The target is L-threonylcarbamoyladenylate synthase from Mycoplasmatota.

Target sequence: MINWEKLWLVETDTVCGIGCFFNDCNLDDLYAAKNRNKEKKIMILVGSIQQAESFKQWNKQASKWAKINWPGAHSIIVNNQGFRMPNSEKLCNFLLKNGPMYLTSANISGEPTLSLKQAKKVFKNISNFVKIEPENITNNPSSIYDLNKKIFYR

Starting minibinder: SDREELREEYERYMRDFLEEMRRSGASAADFERFVELFREAIDGNYTREEFQSLADSALWLLWPI

Structure prediction before any mutation:
């Protein structure tokens, strides 16, 4: 049974996200809500570089990269975990106040990404929402750099 | 041969992954970049382990955020 109370629909500077707080989440609920294979990867969004620095996967090279690229539509993978600091002051402040979040595209697995309005109609049991300034939303997903393999995936 | 079978396995995986990318609304640029990455692996005679490592990491592409 899905614990919908911990799931959120979150506007981001790229695409609308669905997820939960890193420290207060059962990822099985998120996978079930998206009808998603558990092997799929989920980014962690942070409100600052310092918040990312608290993760065991993080290192000094990642911090150097982030100082150049963040806040922005630029994700980094460090030791098999993805991170991004979004280009939205509202969202970053929310993450700083409440903690980092696991976030992935707000869609059913294998289907197109949705706006927040569309996502509310699809994920009717989720009552937790974050809106940001519309001018910050690009509707284009972030670039992805793998620090360990030195490969740009997108 | 074992190499030809491995190459066919890689090409099948690439096709399935590209289809999922298309369904997920990937841009033309994302599509082309991923084709390039897998083509390089296939043409470079990656070991099964090297290919699997690339394929596992490429799963990050399926979830735009």
């Amino acid at each position: 049974m899905i614990n919908w109370e911990k799931l959120w629909l979150v506007e981001t500077d790229t695409v609308c996200g669905i997820g939960c707080f890193f420290n207060d989440c059962n990822l099985d609920d998120l996978y079930a809500a998206k009808n998603r294979n558990k092997e799929k990867k989920i980014m962690i969004l942070v409100g600052s570089i310092q918040q990312a620095e608290s993760f065991k996967q993080w290192n000094k090279q990642a911090s150097k990269w982030a100082k150049i690229n963040w806040p922005g539509a630029h994700s980094i993978i460090v030791n098999n975990q993805g991170f991004r600091m979004p280009n939205s002051e509202k969202l970053c402040n929310f993450l700083l106040k409440n903690g980092p979040m696991y976030l992935t595209s707000a869609n059913i697995s294998g289907e197109p990404t949705l706006s927040l309005k569309q996502a509310k109609k699809v994920f009717k049991n989720i009552s937790n929402f974050v809106k940001i300034e519309p001018e910050n939303i690009t509707n284009n997903p972030s670039s992805i750099y793998d620090l360990n393999k030195k490969i740009f995936y997108r | 041969s074992d190499r030809e079978e491995l190459r066919e396995e890689y090409e099948r995986y690439m096709r399935d992954f590209l289809e999922e990318m298309r369904r997920s609304g990937a841009s033309a640029a994302d599509f082309e970049r991923f084709v390039e990455l897998f083509r390089e692996a296939i043409d470079g005679n990656y070991t099964r382990e090297e290919f699997q490592s690339l394929a596992d990491s490429a799963l990050w592409l399926l979830w735009p955020i």

Every structure and binding outcome described here is a computational prediction, not a measurement.

Suppose W60L is introduced into the binder. What happens to its binding? It is predicted to weaken. Trp60, on the binder's third helix, lies against the target's Lys41, Ile42, Met43, Ile77, Gln81 and Gly82. With leucine there, no reliable bound arrangement emerges. This largely nonpolar patch probably needs a broad ring that leucine cannot replace.

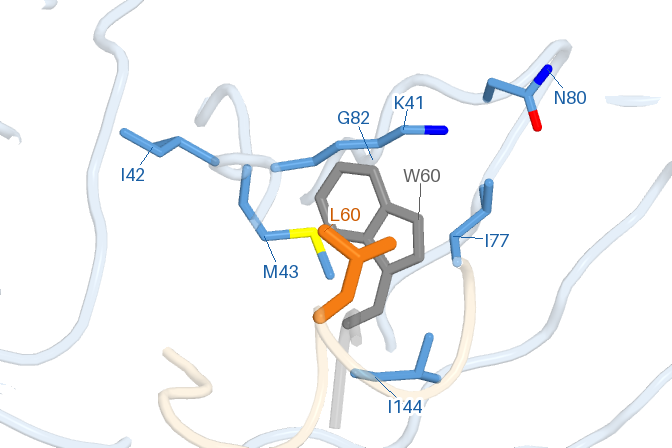
W60L near the target's Lys41, Met43 and Ile77, with the old side chain in gray, the new one in orange and target residues in blue. Throughout, dashed lines are the polar contacts of just the one model drawn; the discussion ignores those that don't recur across predictions.

How does W60Y compare with the starting design? It comes out ahead in predicted affinity. Tyrosine keeps most of tryptophan's contacts and adds a hydrogen bond to the backbone of the target's Gly82. An aromatic ring with a polar tip seems to suit a greasy patch with exposed backbone. This mutant becomes the working design.

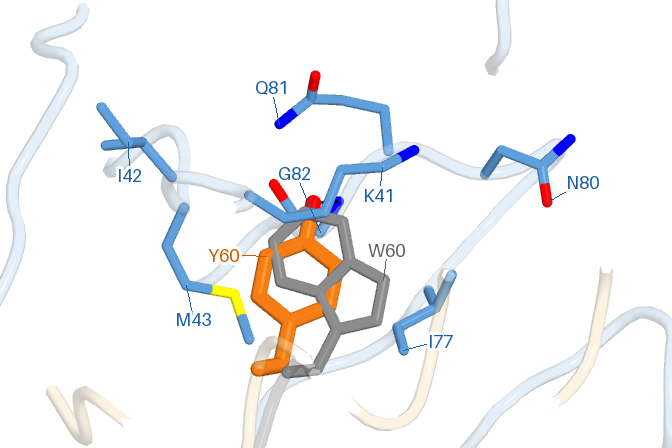
W60Y with the target's Ile42, Met43, Ile77 and Gly82.

What do L37W and I65T together do to the bound state? They destabilise it greatly in the model. On the binder's second helix, Trp37 keeps leucine's contacts with the target's Ile151 and Tyr153 and adds Phe152. At the binder's tip, Thr65 hydrogen-bonds through its backbone to the target's Thr14 and Arg84, but gives up isoleucine's contacts with Met43, Leu45 and Leu103 and its backbone bond to Ser142. Losing that nonpolar contact is a plausible cost, though either mutation could be responsible.

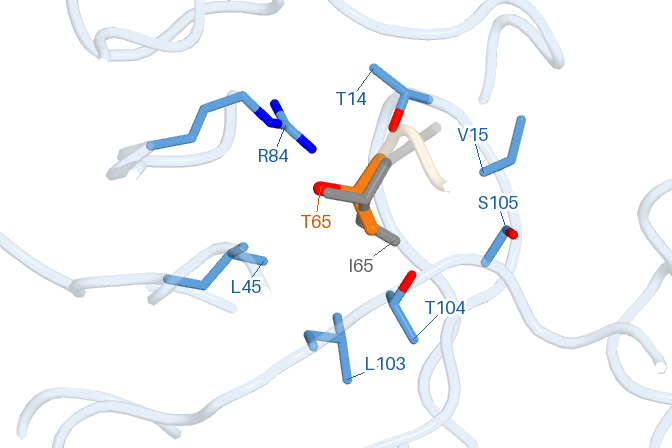
I65T with the target's Thr14, Leu45, Arg84 and Leu103.

What if the binder carries R33F? Predicted binding becomes much weaker. Arg33, on the second helix, rests against the target's Tyr153 and hydrogen-bonds to the backbone of Phe152. Phenylalanine keeps the first contact but cannot make the bond, which suggests that this target strand wants a hydrogen-bond donor beside it.

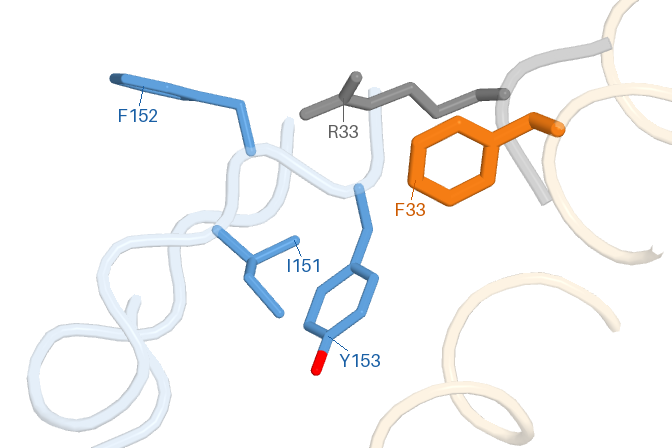
R33F beside the target's Ile151, Phe152 and Tyr153.

How does W63G measure up against the working design? Its computed affinity is higher. Trp63, in the binder's tail, touches the target's Arg36 and Lys40 and hydrogen-bonds to Ser109. Glycine gives these up, and its backbone bonds to the target's Thr104 and Ser105, while the binder's Pro64 loses its own bond to Ser105. A small, flexible residue may let the tail settle more comfortably along this strand. W63G joins W60Y in the working design.

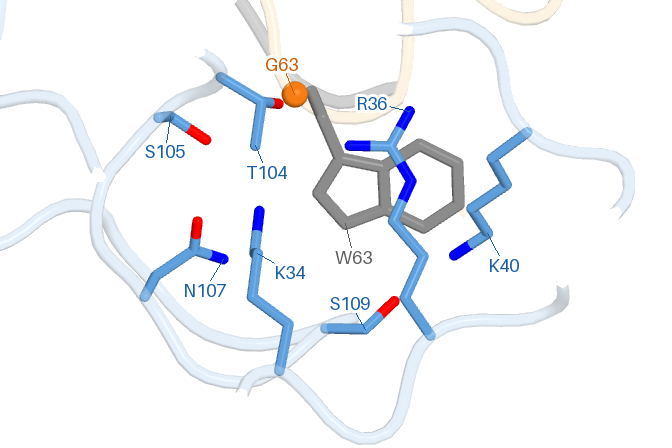
W63G with the target's Arg36, Lys40, Thr104 and Ser105.

How does L61E affect the complex? The modelled complex is severely destabilised. Leu61, at the end of the binder's third helix, sits against the target's Tyr153 and Arg154, and the glutamate mutant finds no dependable way to dock. Despite the nearby arginine, the likely problem is placing a charge where a nonpolar side chain was sheltered.

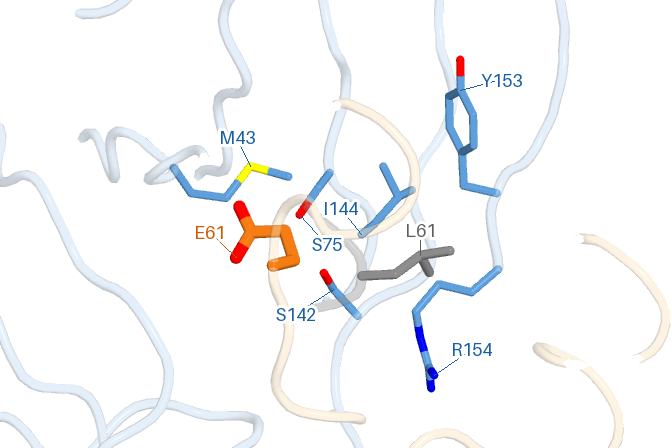
L61E laid onto the earlier design's pose, near the target's Ile144, Tyr153 and Arg154.

Suppose L54F and L59E go in together. What becomes of binding? Little change is predicted. Both lie on the binder's third helix. Phe54 meets the target's Tyr153 just as leucine does, while Glu59 keeps leucine's contact with Lys40 and loses the one with Lys41. No salt bridge appears, despite those lysines. The two effects could be small or could cancel, and neither mutation is kept.

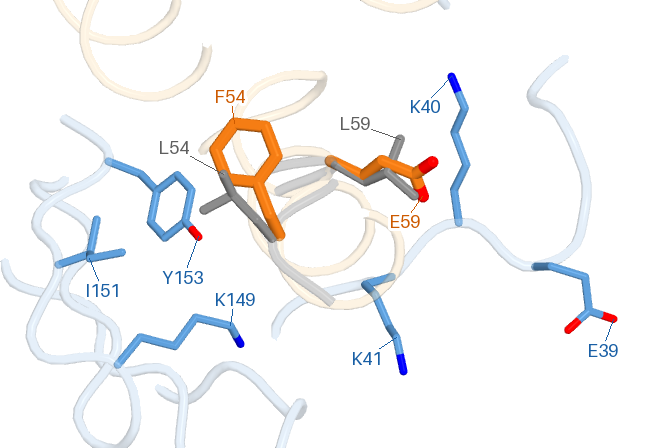
L54F and L59E with the target's Lys40, Lys41 and Tyr153.

Where does P64Y stand relative to the working design? It falls far short in predicted affinity. Pro64, in the binder's tail, touches the target's Pro141, and tyrosine extends that to Val15, Thr113 and Arg154. However, the binder's Ile65 loses its backbone bond to the target's Ser142, and Tyr60 loses a hydrogen bond to the target's Gln81. Proline's compact, rigid ring may hold the tail in a shape that matters more than the added contacts.

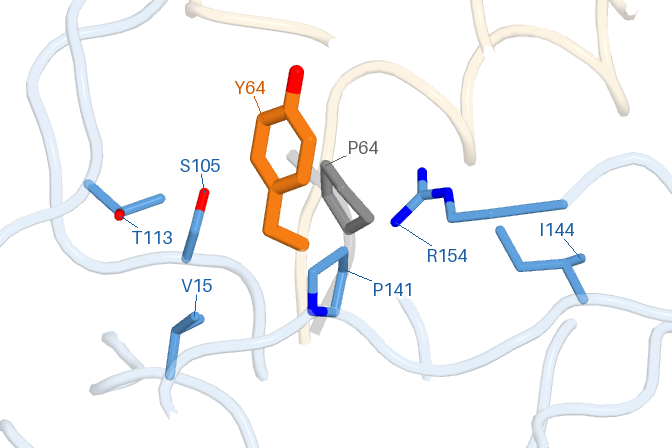
P64Y with the target's Val15, Thr113, Pro141 and Arg154.

What is the impact of S57N and L59R on the bound state? It is predicted to be more stable. On the binder's third helix, Ser57 hydrogen-bonds to the target's Lys149 and touches Tyr153. Asparagine, whose amide can both donate and accept, bonds instead to Lys41, Asn80 and Asp146, and lies against Ile77 as well as Tyr153. Arg59 trades leucine's contact with the target's Lys40 for a hydrogen bond to the Glu39 backbone, staying beside Lys41.

The richer polar network plausibly outweighs a lost salt bridge between the binder's Glu20 and the target's Lys40. Neither mutation can take the credit alone, and both enter the working design.

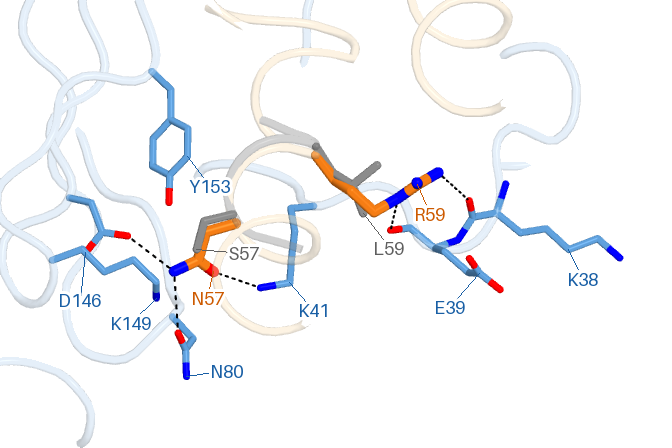
S57N and L59R with the target's Glu39, Lys41, Asn80 and Asp146.

What happens to binding with L61K? It is expected to drop sharply. In place of leucine's snug contact with the target's Tyr153 and Arg154, lysine yields no trustworthy complex. With both charges faring so poorly, the binder's position 61 appears to need a nonpolar side chain.

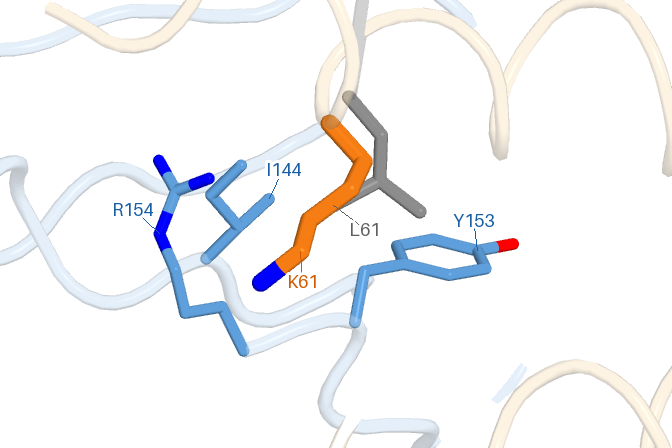
L61K near the target's Ile144, Tyr153 and Arg154.

How does S24D compare with the working design? The two are closely matched in predicted affinity. Ser24, on the binder's first helix, bonds through its backbone to the target's Asn107, whereas aspartate forms salt bridges with Arg36 and Lys40. Such pairs may gain little once they give up their surrounding water. The working design keeps serine.

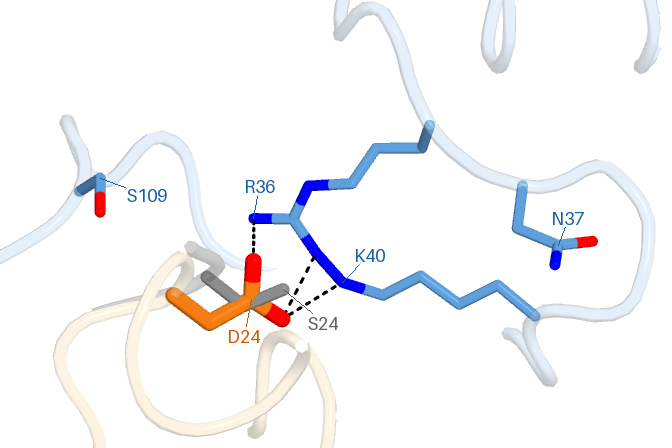
S24D with the target's Arg36 and Lys40.

What does L54Y do to the complex? It makes the modelled complex less stable. The binder's Leu54 touches the target's Lys149 and Tyr153, and tyrosine swaps Lys149 for Ile151. The binder's Arg23 also loses its backbone bond to the target's Ser109, and Arg33 loses contact with Tyr153. Since phenylalanine appears tolerated, the hydroxyl may be the difficulty, although that earlier mutant differs at other positions too.

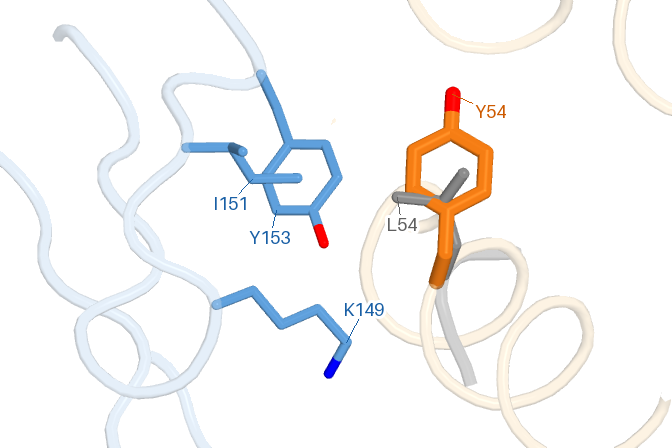
L54Y with the target's Lys149, Ile151 and Tyr153.

Suppose the binder's last residue is changed by I65Q. How does binding respond? It is predicted to weaken greatly. Ile65 nestles against the target's Thr12, Met43, Leu103 and Thr104, with backbone bonds to Thr14, Arg84 and Ser142. Glutamine retains only bonding to Ser142, and the binder's Gly63 and Pro64 lose their hold on the target's Ser105 and Pro141. Consistent with the earlier threonine mutant, a hydrophobic side chain seems to anchor the tail.

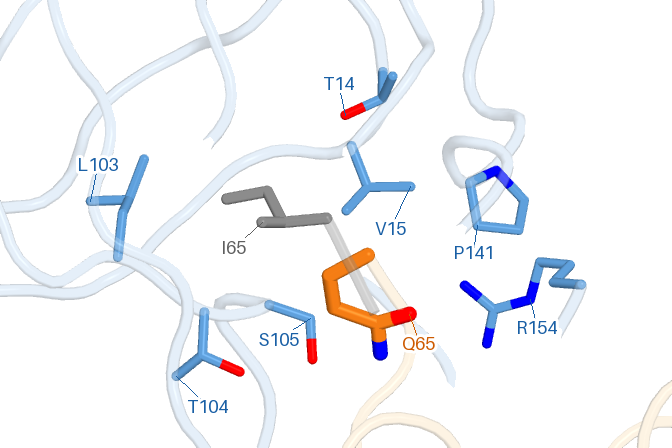
I65Q with the target's Thr14, Leu103, Thr104 and Ser105.

How does A58P fare against the working design? Its computed affinity is far lower. Alanine and proline both touch the target's Tyr153, but proline lacks the backbone NH that a helix relies on and probably distorts the binder's third helix. Its neighbours do shift: Leu54 leaves the target's Tyr153, and Arg59 loses its bond to the target's Glu39.

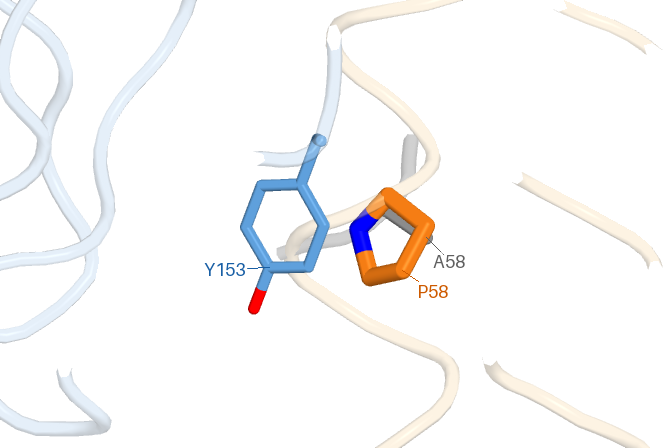
A58P beside the target's Tyr153.

What effect does F31L have on the bound state? The prediction leaves it about as stable as before. Neither side chain at this spot on the binder's second helix makes lasting contact with the target, which probably explains the indifference. The binder's Arg33 and Pro64 lose touch with the target's Tyr153 and Arg154 at no evident cost. Phenylalanine stays.

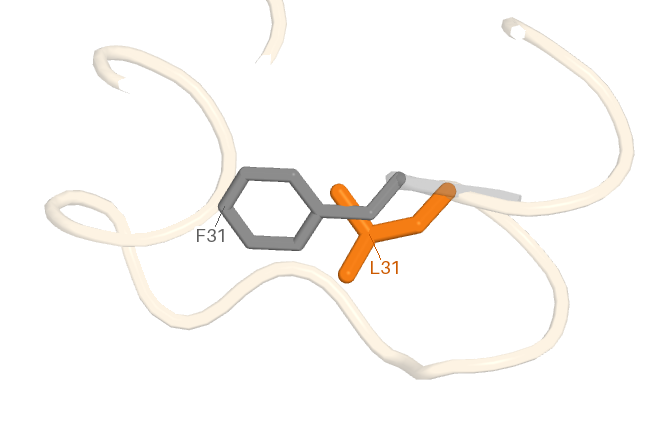
F31L, with no target residue close enough to be drawn.

If L62F is introduced, what happens to binding? The model predicts that it weakens. Leu62, at the start of the binder's tail, leans on the target's Lys40. Phenylalanine loses that contact and bonds through its backbone to Arg36, while the binder's Arg59 lets go of the target's Glu39. The larger ring may sit awkwardly against this target loop.

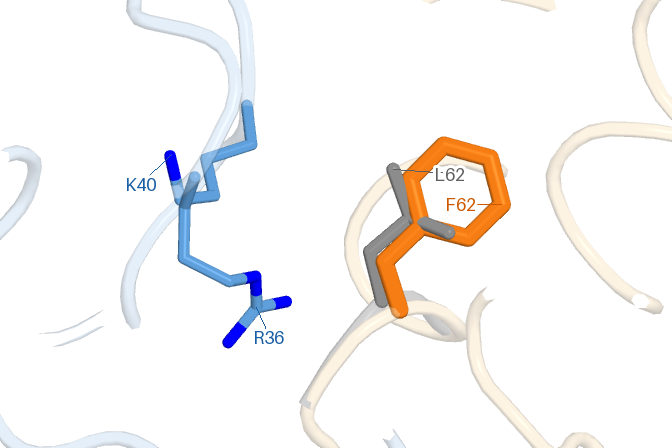
L62F with the target's Arg36 and Lys40.

How does L37F compare with the working design? It trails far behind in predicted affinity. Both side chains touch the target's Tyr153, so the direct contact does not explain the gap. Elsewhere, the binder's Arg23, Arg33 and Arg59 lose contacts with the target's Ser109, Tyr153 and Lys41, respectively. Extra bulk may nudge the helices out of place, which would also fit the earlier mutant containing Trp37.

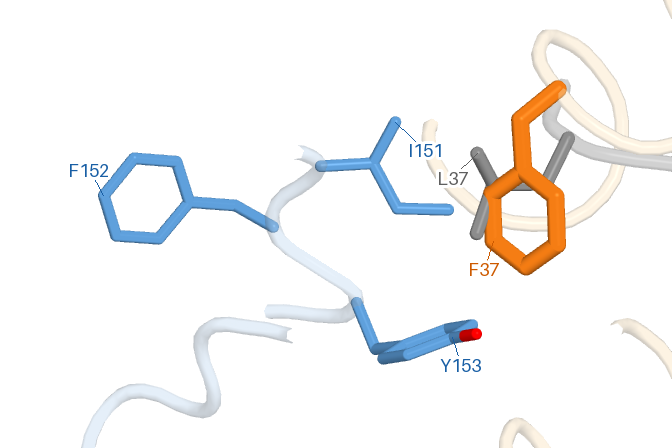
L37F beside the target's Ile151, Phe152 and Tyr153.

The best design overall carries S57N, L59R, W60Y and W63G. It is predicted to bind far better than the starting design, with a confidently modelled interface.

Final sequence: SDREELREEYERYMRDFLEEMRRSGASAADFERFVELFREAIDGNYTREEFQSLADNARYLLGPI

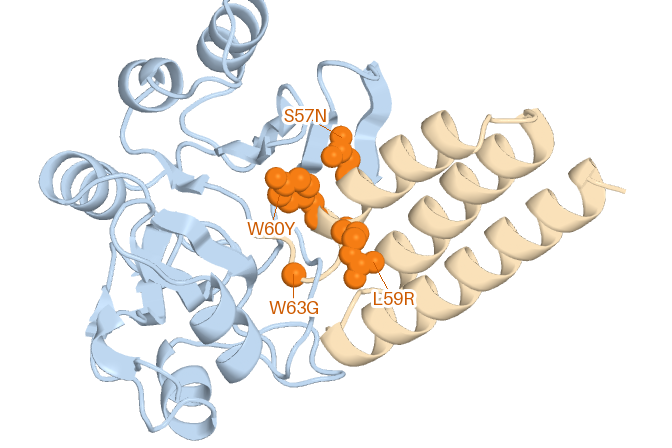
The final complex, with the target in pale blue, the binder in pale orange and the side chains that differ from the start as orange spheres.

For this target, the predictions favor three anchors on the binder. Position 60 needs an aromatic ring against the target's Ile42, Met43 and Ile77, with tyrosine the best of those tried. Position 61 wants a nonpolar residue such as leucine against the target's Tyr153 and Arg154, and position 65 a hydrophobic one such as isoleucine against its Met43 and Leu103.

Around these, the models prefer glycine at binder position 63 and proline at 64, with the tail's backbone bonding to the target's Thr104, Ser105 and Ser142. They also favor Asn57 and Arg59 as a pair, Arg33 reaching the target's Phe152 backbone, and leucine at 37, 54 and 62.

The changes predicted to hurt are a charge at 61, a polar side chain at 65, proline at 58, tyrosine at 54, and aromatic rings at 33, 37, 62, 63 or 64. Extra contacts or salt bridges alone do not reliably improve predicted binding.